Substitutions in a minibinder against an SprT-like domain

The target is an SprT-like domain-containing protein from the Patescibacteria group.

Target sequence: MKIVFSYSPIEELKEAASLVLHKQEYAHLRSVVWPSVSRFISFDRNANKEIKRLESIWLRVANDTNQAFHDLSIKDLGNVTCYVHGISCEGWFNVNKNAIHVRTTNVVNNDERELIETIIHELLHLATYRQELTYEQREKIVDEYLNKPQFKKILGRT

Starting binder sequence: SLRDIIKEEMKDLIKRLASSSSSSSGGSSDDAASLSKMYSEMLKSDMSEVQMLVVVRFLREDIDQ

Here is the predicted structure of the unmutated complex.
Amino acid sequence: MKIVFSYSPIEELKEAASLVLHKQEYAHLRSVVWPSVSRFISFDRNANKEIKRLESIWLRVANDTNQAFHDLSIKDLGNVTCYVHGISCEGWFNVNKNAIHVRTTNVVNNDERELIETIIHELLHLATYRQELTYEQREKIVDEYLNKPQFKKILGRT
Amino acid sequence: SLRDIIKEEMKDLIKRLASSSSSSSGGSSDDAASLSKMYSEMLKSDMSEVQMLVVVRFLREDIDQ
């Protein structure tokens, strides 16, 4: 499997707007998903730097992740697009586009494991997705894989 | 109409950024251009008018500060 990192400000805005529209009982959801216009503009302007940063982080674990997929007989995803974001949710996936999404703001250099974990979590969702399962059943499958020694090794868990 | 409201709000916000300075790394005067490009991309996208209105409200609230 190979990941191509990309940036789409429209995908970011669509998700942020959708979260707020569907969350009428969350009075503070706007500040969670849209912290400021200046952060959005700054991220858009610096998106190439952020893509290169994620490429460097992912390069350190890409071979081990591919080996884990092979050893555990997890479906090979081929070419996956990873959209980087400055706002909206922490992570999500799109089966129809063979794509994942990762929000990278509020992550410091020593939190690279959170980014790696989010990427692997969404990749496992793509690879194990079954339409007939509930959200909770899909999360359980992904969590079971993340608890395997092959992934614990990557994520620095014993 | 929501479409007309969105259009007039975005024009006003872009004008306000173009007439004032704002800061970012690499270029403080580019915020109006960034916003104009974003609006053009929103119009070509599959975003609904309600989604666009939510984005416009976010921009308005932040710029009014």
């Amino acid at each position: 499997m190979k990941i191509v990192f990309s940036y789409s400000p429209i995908e970011e805005l669509k998700e942020a707007a959708s979260l707020v529209l569907h969350k009428q009982e969350y009075a503070h959801l706007r500040s969670v998903v849209w912290p400021s216009v200046s952060r959005f503009i700054s991220f858009d302007r610096n998106a190439n730097k952020e893509i290169k940063r994620l490429e460097s982080i992912w390069l350190r674990v890409a071979n081990d992740t591919n080996q884990a997929f092979h050893d555990l007989s997890i479906k090979d995803l081929g070419n996956v697009t990873c959209y980087v974001h400055g706002i909206s949710c922490e992570g999500w996936f799109n089966v129809n586009k063979n794509a994942i999404h990762v929000r990278t703001t509020n992550v410091v250099n020593n939190d690279e494991r959170e980014l790696i974990e989010t990427i692997i979590h969404e990749l496992l969702h793509l690879a194990t997705y079954r339409q007939e399962l509930t959200y909770e059943q899909r999360e359980k499958i992904v969590d079971e894989y993340l608890n395997k020694p092959q992934f614990k090794k990557i994520l620095g868990r014993t | 109409s929501l479409r007309d409201i969105i259009k007039e709000e975005m024009k006003d916000l872009i004008k306000r950024l173009a007439s004032s300075s704002s800061s970012s790394s690499g270029g403080s005067s580019d915020d109006a251009a960034s916003l104009s490009k974003m609006y053009s991309e929103m119009l070509k996208s599959d975003m609904s008018e309600v989604q666009m209105l939510v984005v416009v409200r976010f921009l308005r609230e932040d710029i009014d500060q």

All structures here are predicted, and every effect on binding is computed from them rather than measured.

The first mutant carries M47->F, and the predicted outcome for target engagement is a loss against the parent, the best design so far. The binder's loop residue M47 rests on target I10 and K14, whereas the mutant cannot be placed reliably. A rigid ring may fit poorly where methionine can bend.

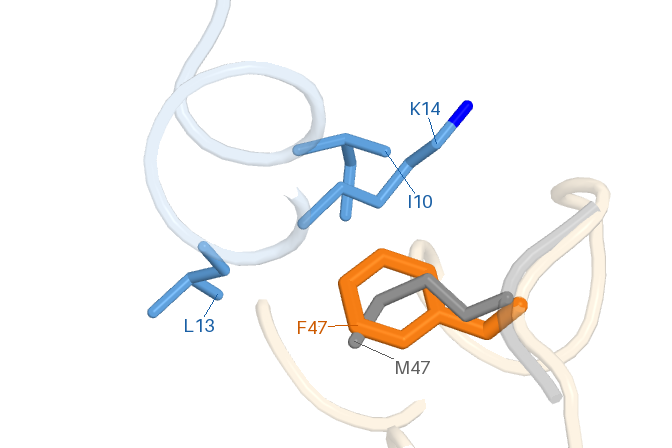
M47->F near target I10, L13 and K14, with the old side chain gray, the new one orange and target residues blue. Only one of the repeated predictions is pictured each time, with dashes for its possible hydrogen bonds; the description keeps to bonds found in a majority of the models.

Under S24->A with D62->E, predicted affinity goes down. Loop position 24 makes no lasting contact either way. In helix 3, E62 keeps the packing of D62 on target S36 and V37 and its hydrogen bond to the V37 backbone. The contacts do not explain the loss.

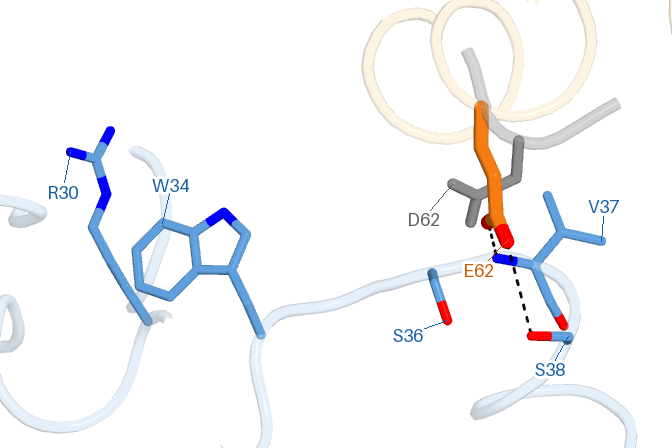
D62->E near target S36, V37 and S38.

The mutant combining D46->Y and F58->E falls far below the parent in predicted binding, and its placement is uncertain. It gives up the salt bridge from loop residue D46 to target K14, and puts a charge where F58, in helix 3, covers target V20 and W34. Either change could be costly.

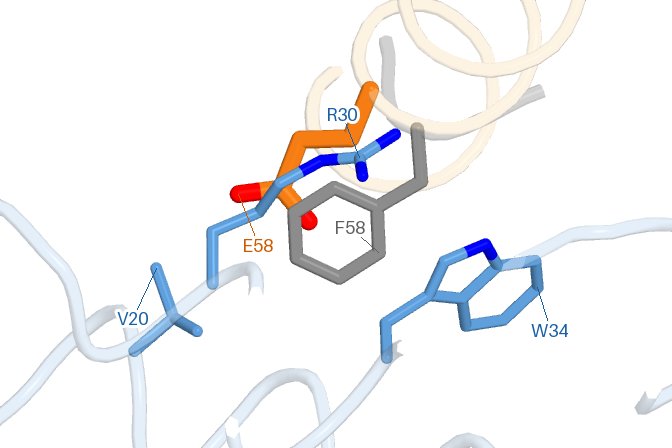
F58->E near target V20, R30 and W34, with the mutant laid onto the parent's pose.

Introduced into the parent, F58->M produces no net change in predicted binding. Methionine stays on target W34 and trades V20 for R30, so a flexible nonpolar chain appears able to stand in for the ring. The parent keeps F58.

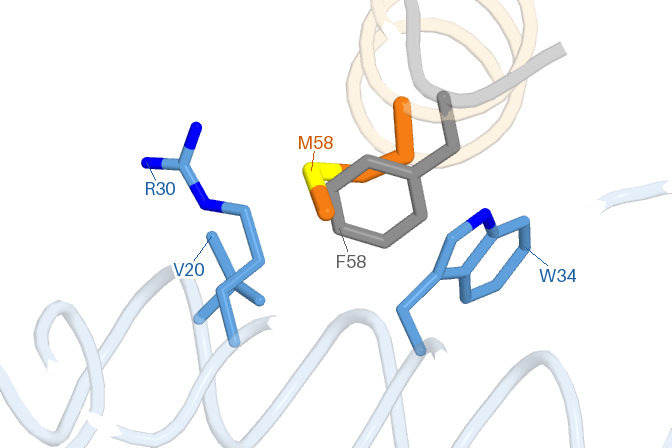
F58->M near target V20, R30 and W34.

For F58->R, the computed outcome is a loss. Arginine touches target R30 and W34, as methionine does, and adds a hydrogen bond to the W34 backbone. Bringing a positive charge to a partly nonpolar patch beside R30 probably costs more than that bond returns.

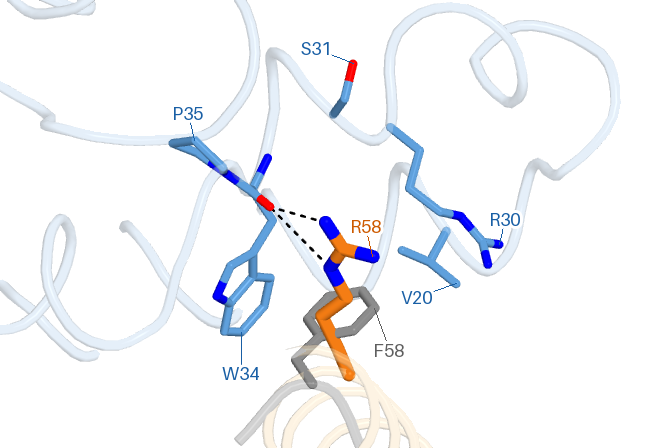
F58->R near target V20, R30 and W34.

With S25->T, modelled affinity holds steady. Neither side chain at this loop position settles against the target, so the extra methyl has little to act on. S25 stays.

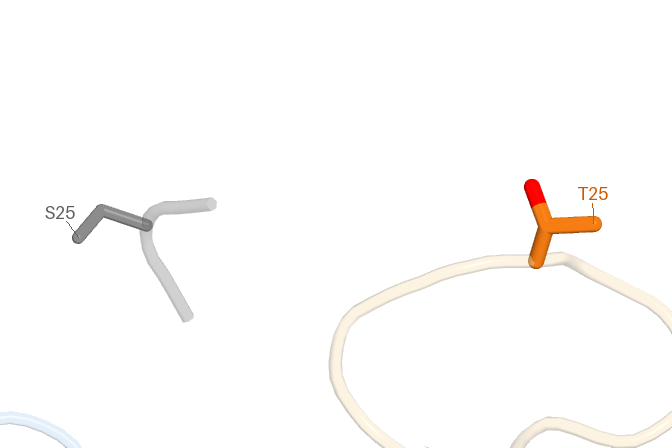
S25->T, with the parent laid onto the new pose and no target residue close enough to draw.

The D31->E mutant matches the parent in predicted binding. This helix 2 position still lies on target I41, but exchanges its salt bridge with R45 for a hydrogen bond to S38. The polar contacts may roughly offset each other, and D31 is retained.

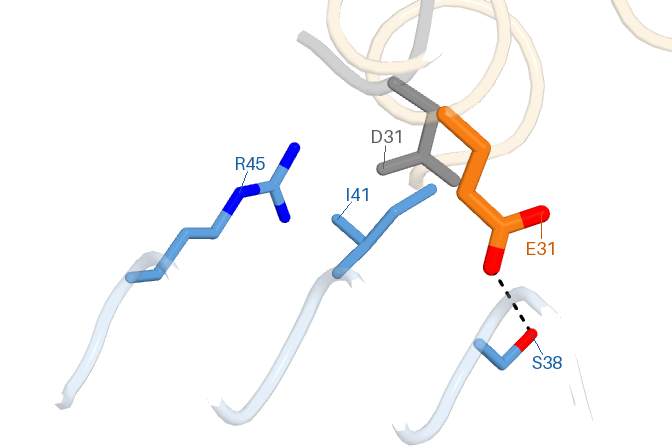
D31->E near target S38, I41 and R45.

Placing M42->L in the parent weakens predicted binding. M42 reaches from helix 2 to target I10 and L13, while the leucine mutant has no dependable pose. Both side chains are hydrophobic, which suggests that methionine's length and unbranched shape matter.

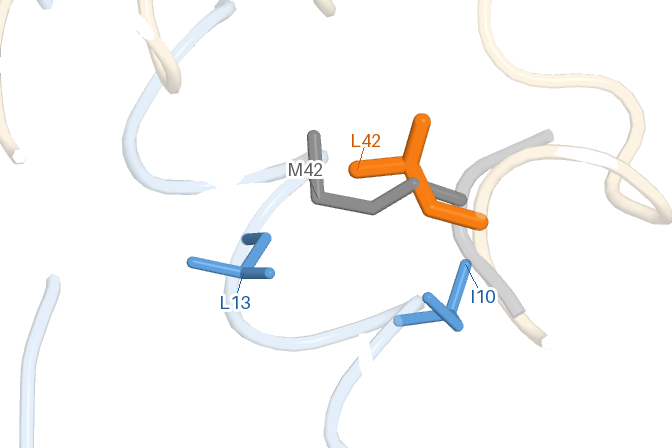
M42->L near target I10 and L13.

The predicted result of S45->A with D62->E is a large loss. In the parent, loop residue S45 touches target I10 and D62 bonds to the V37 backbone; the mutant's position is unresolved. Both mutants containing E62 fare worse, which casts suspicion on it, but it is never tested alone.

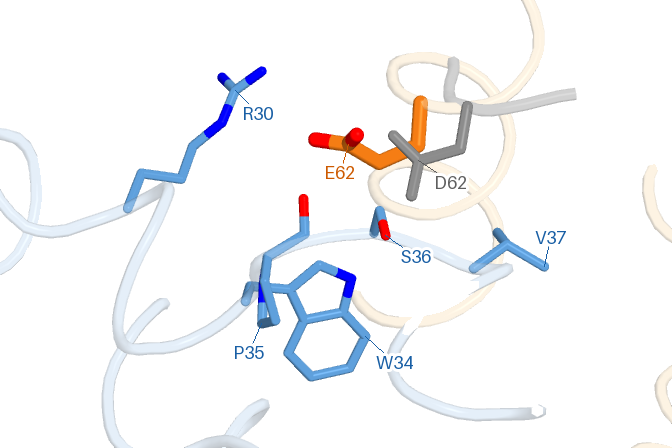
D62->E near target P35, S36 and V37.

Under V54->K, expected affinity drops sharply. V54, in helix 3, sits against target A17, V20 and L21, and no convincing pose emerges with lysine. A long, charged side chain is probably hard to bury on this nonpolar patch.

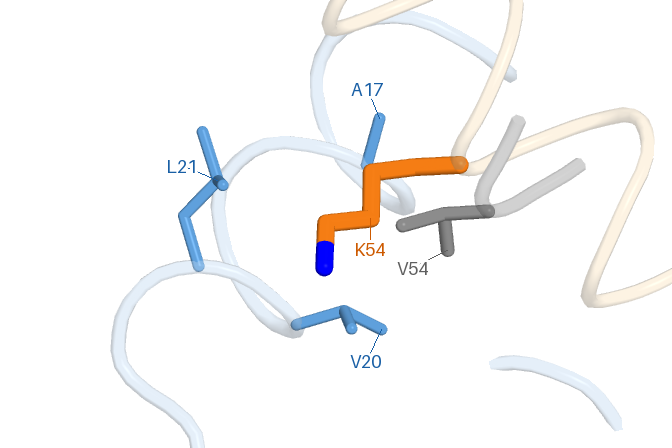
V54->K near target A17, V20 and L21.

The F58->Y mutant underperforms the parent in the prediction. Tyrosine keeps target V20 and W34 and adds R30, including a hydrogen bond involving the backbone. The hydroxyl may be awkward to accommodate in this parent, but the contacts alone do not account for the decline.

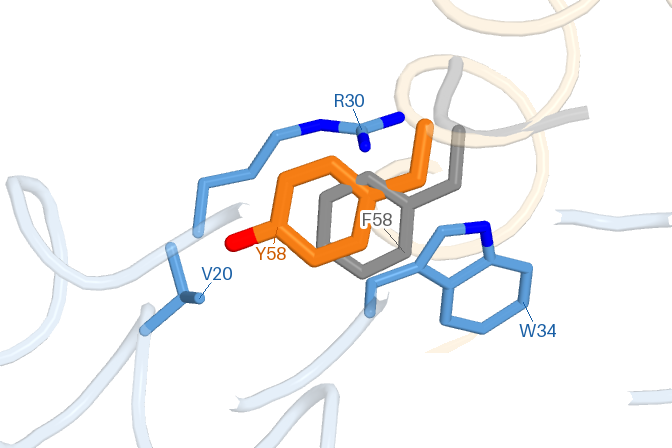
F58->Y near target V20, R30 and W34.

Together, M42->L and D46->Q produce a large loss in predicted binding, with no reliable placement. The pair alters the packing on target I10 and L13 and removes the charge that pairs with K14. Since M42->L alone costs less, the D46 salt bridge probably contributes.

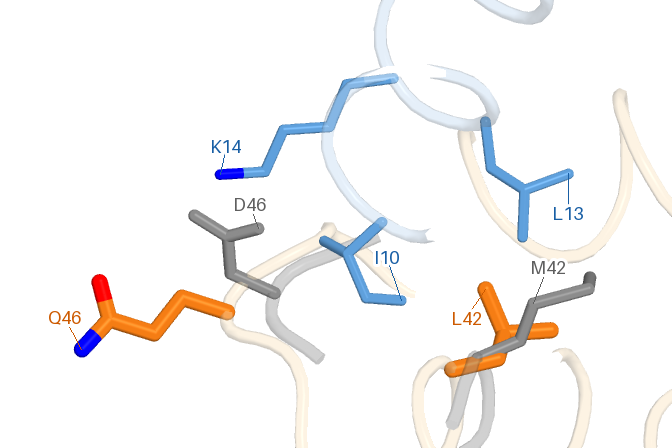
M42->L and D46->Q near target I10, L13 and K14.

The outcome of M38->I is an improvement in predicted engagement. In helix 2, M38 touches target L13 and F40, while isoleucine keeps only F40. A compact, less flexible side chain may seat better, though the contacts show no obvious gain. This mutant becomes the parent.

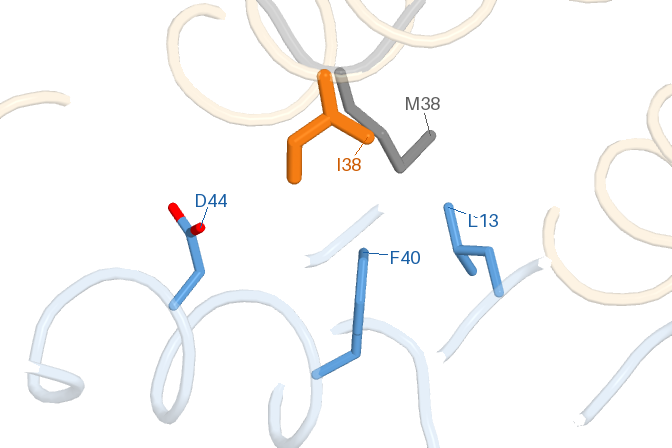
M38->I near target L13, F40 and D44.

With S34->R and L59->F, predicted affinity goes up. In helix 2, S34 only grazes target I41 and R45; arginine packs against both and forms a salt bridge with D44, despite the nearby like charge of R45. In helix 3, L59 touches target W34 and V37, whereas the larger phenylalanine spans L13, V37 and F40.

Elsewhere, binder D30 swaps a backbone hydrogen bond to target R45 for a salt bridge, I38 gains target P9, and F58 loses a backbone hydrogen bond to target R30. Charge pairing and fuller hydrophobic packing could both help, but their shares cannot be separated. Both substitutions are carried forward.

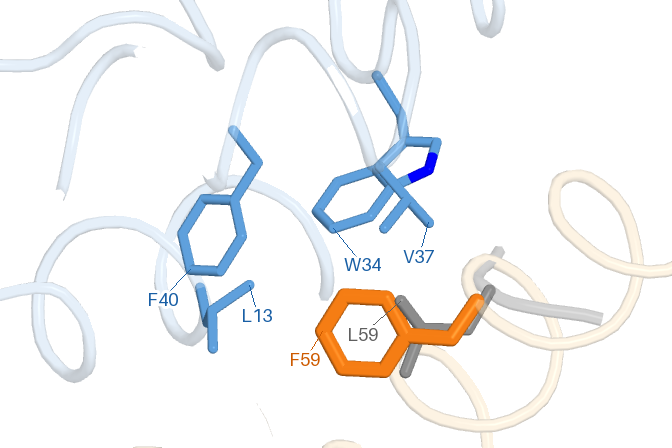
L59->F near target L13, W34, V37 and F40.

Tested in this new parent, F58->Y is level with it in predicted binding. Tyrosine again adds target R30 to V20 and W34, and binder V55 now reaches W34. Its earlier penalty seems to depend on the surrounding residues. F58 remains.

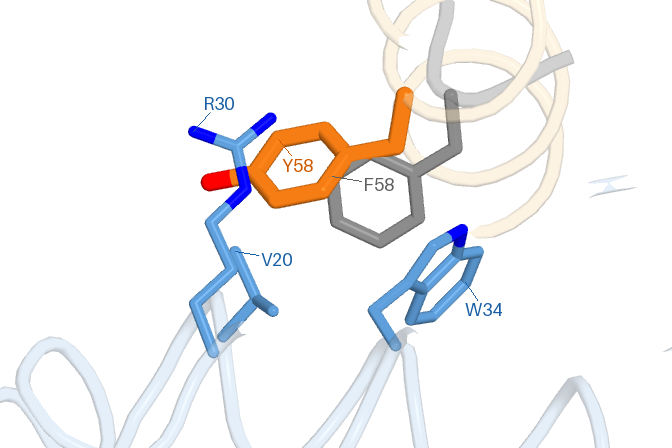
F58->Y near target V20, R30 and W34.

Introducing I63->L produces a gain in predicted binding. I63, near the end of helix 3, touched target V37 in the starting design but has no stable contact in the current parent. Leucine restores it, perhaps because it branches farther from the backbone and suits a helix better. L63 joins the parent.

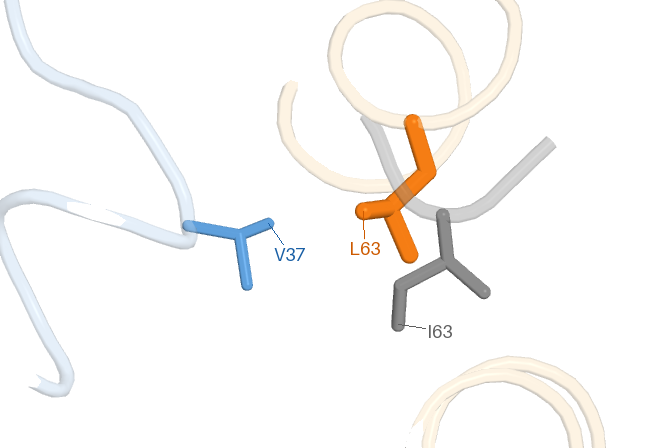
I63->L near target V37.

For D30->E with V50->E, the modelled outcome is a loss. Lengthening D30 in helix 2 breaks its salt bridge with target R45, while position 50 in helix 3, previously free, lays a glutamate on target L21. Binder M42, F58 and F59 gain contacts, and I38, S45 and V55 lose some. The broken bridge or the charge beside leucine could be responsible.

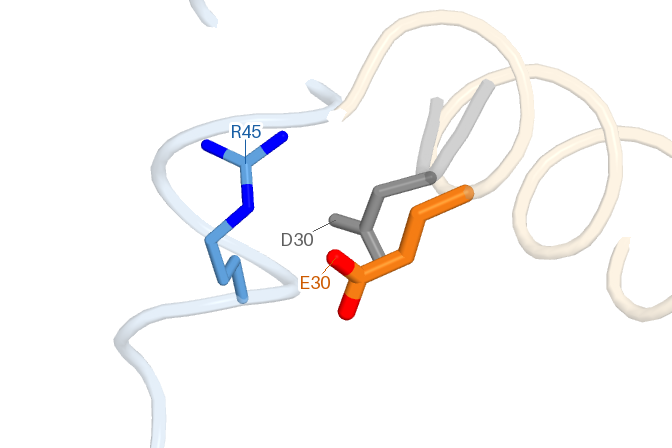
D30->E near target R45.

Under I38->V with F59->R, predicted affinity falls steeply, and the binder adopts a different pose. I38 lies on target P9, F40 and D44; valine touches P9, I10, L13 and F40. F59 covers target L13, S36, V37 and F40, but arginine finds no lasting partner. Losing that hydrophobic anchor is a plausible cause, though the valine may contribute.

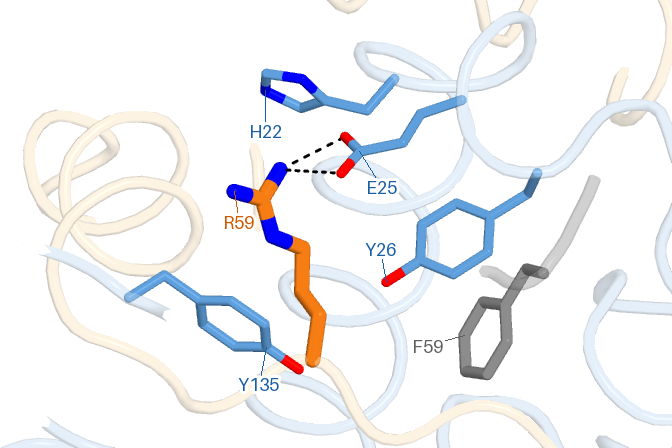
F59->R near target H22, E25, Y26 and Y135, with the parent laid onto the new pose.

The V54->A mutant matches the parent in computed binding. Alanine still meets target A17, V20 and L21, while binder M42 gains target I10 and V50 gains L21. Alongside the lysine result, this suggests that the site accepts small nonpolar residues. V54 is kept.

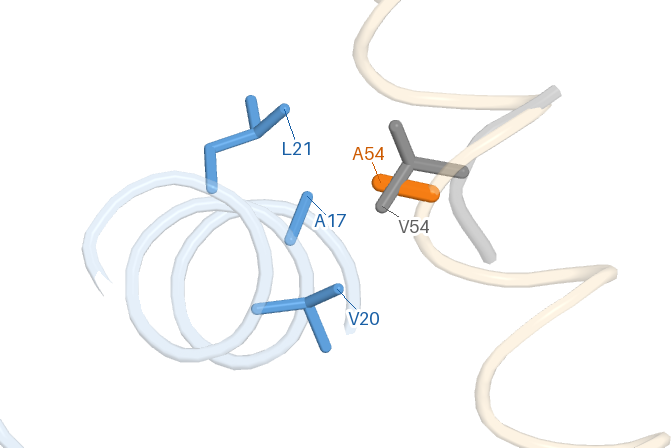
V54->A near target A17, V20 and L21.

The best design carries S34->R, M38->I, L59->F and I63->L. It is predicted to bind far better than the starting design, with a confidently modelled interface.

Final binder sequence: SLRDIIKEEMKDLIKRLASSSSSSSGGSSDDAARLSKIYSEMLKSDMSEVQMLVVVRFFREDLDQ

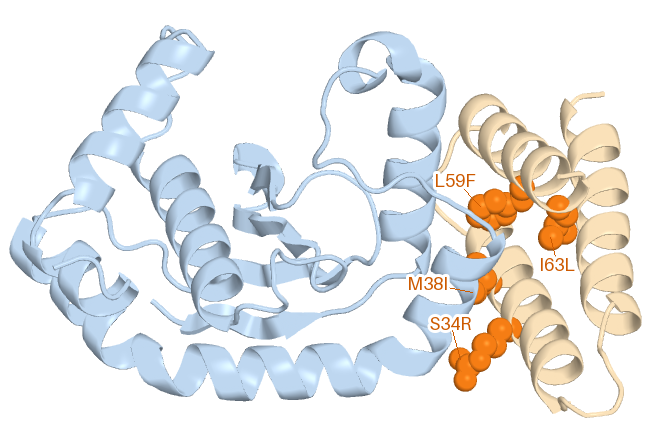
The whole final complex, with the target pale blue, the binder pale orange and side chains that differ from the start as orange spheres.

The predictions favor a closely fitted hydrophobic center. From helix 2 and the following loop, isoleucine at binder position 38 meets target P9 and F40, and methionines at 42 and 47 cover L13 and I10. In helix 3, they favor valine or alanine at 54, phenylalanine at 59 against target L13, V37 and F40, and leucine at 63 against V37. Position 58, on target W34, accepts phenylalanine or methionine, and tyrosine in some surroundings.

Around that center, the favored design pairs binder R34 with target D44, D30 and D31 with target R45, and D46 with target K14, while D62 bonds to the backbone of target V37. The predictions argue against lysine at 54, arginine at 58, leucine at 42 and phenylalanine at 47. On weaker evidence from paired substitutions, they also discourage arginine at 59, glutamate at 58, removing the charge at 46, and lengthening the aspartates at 30 and 62.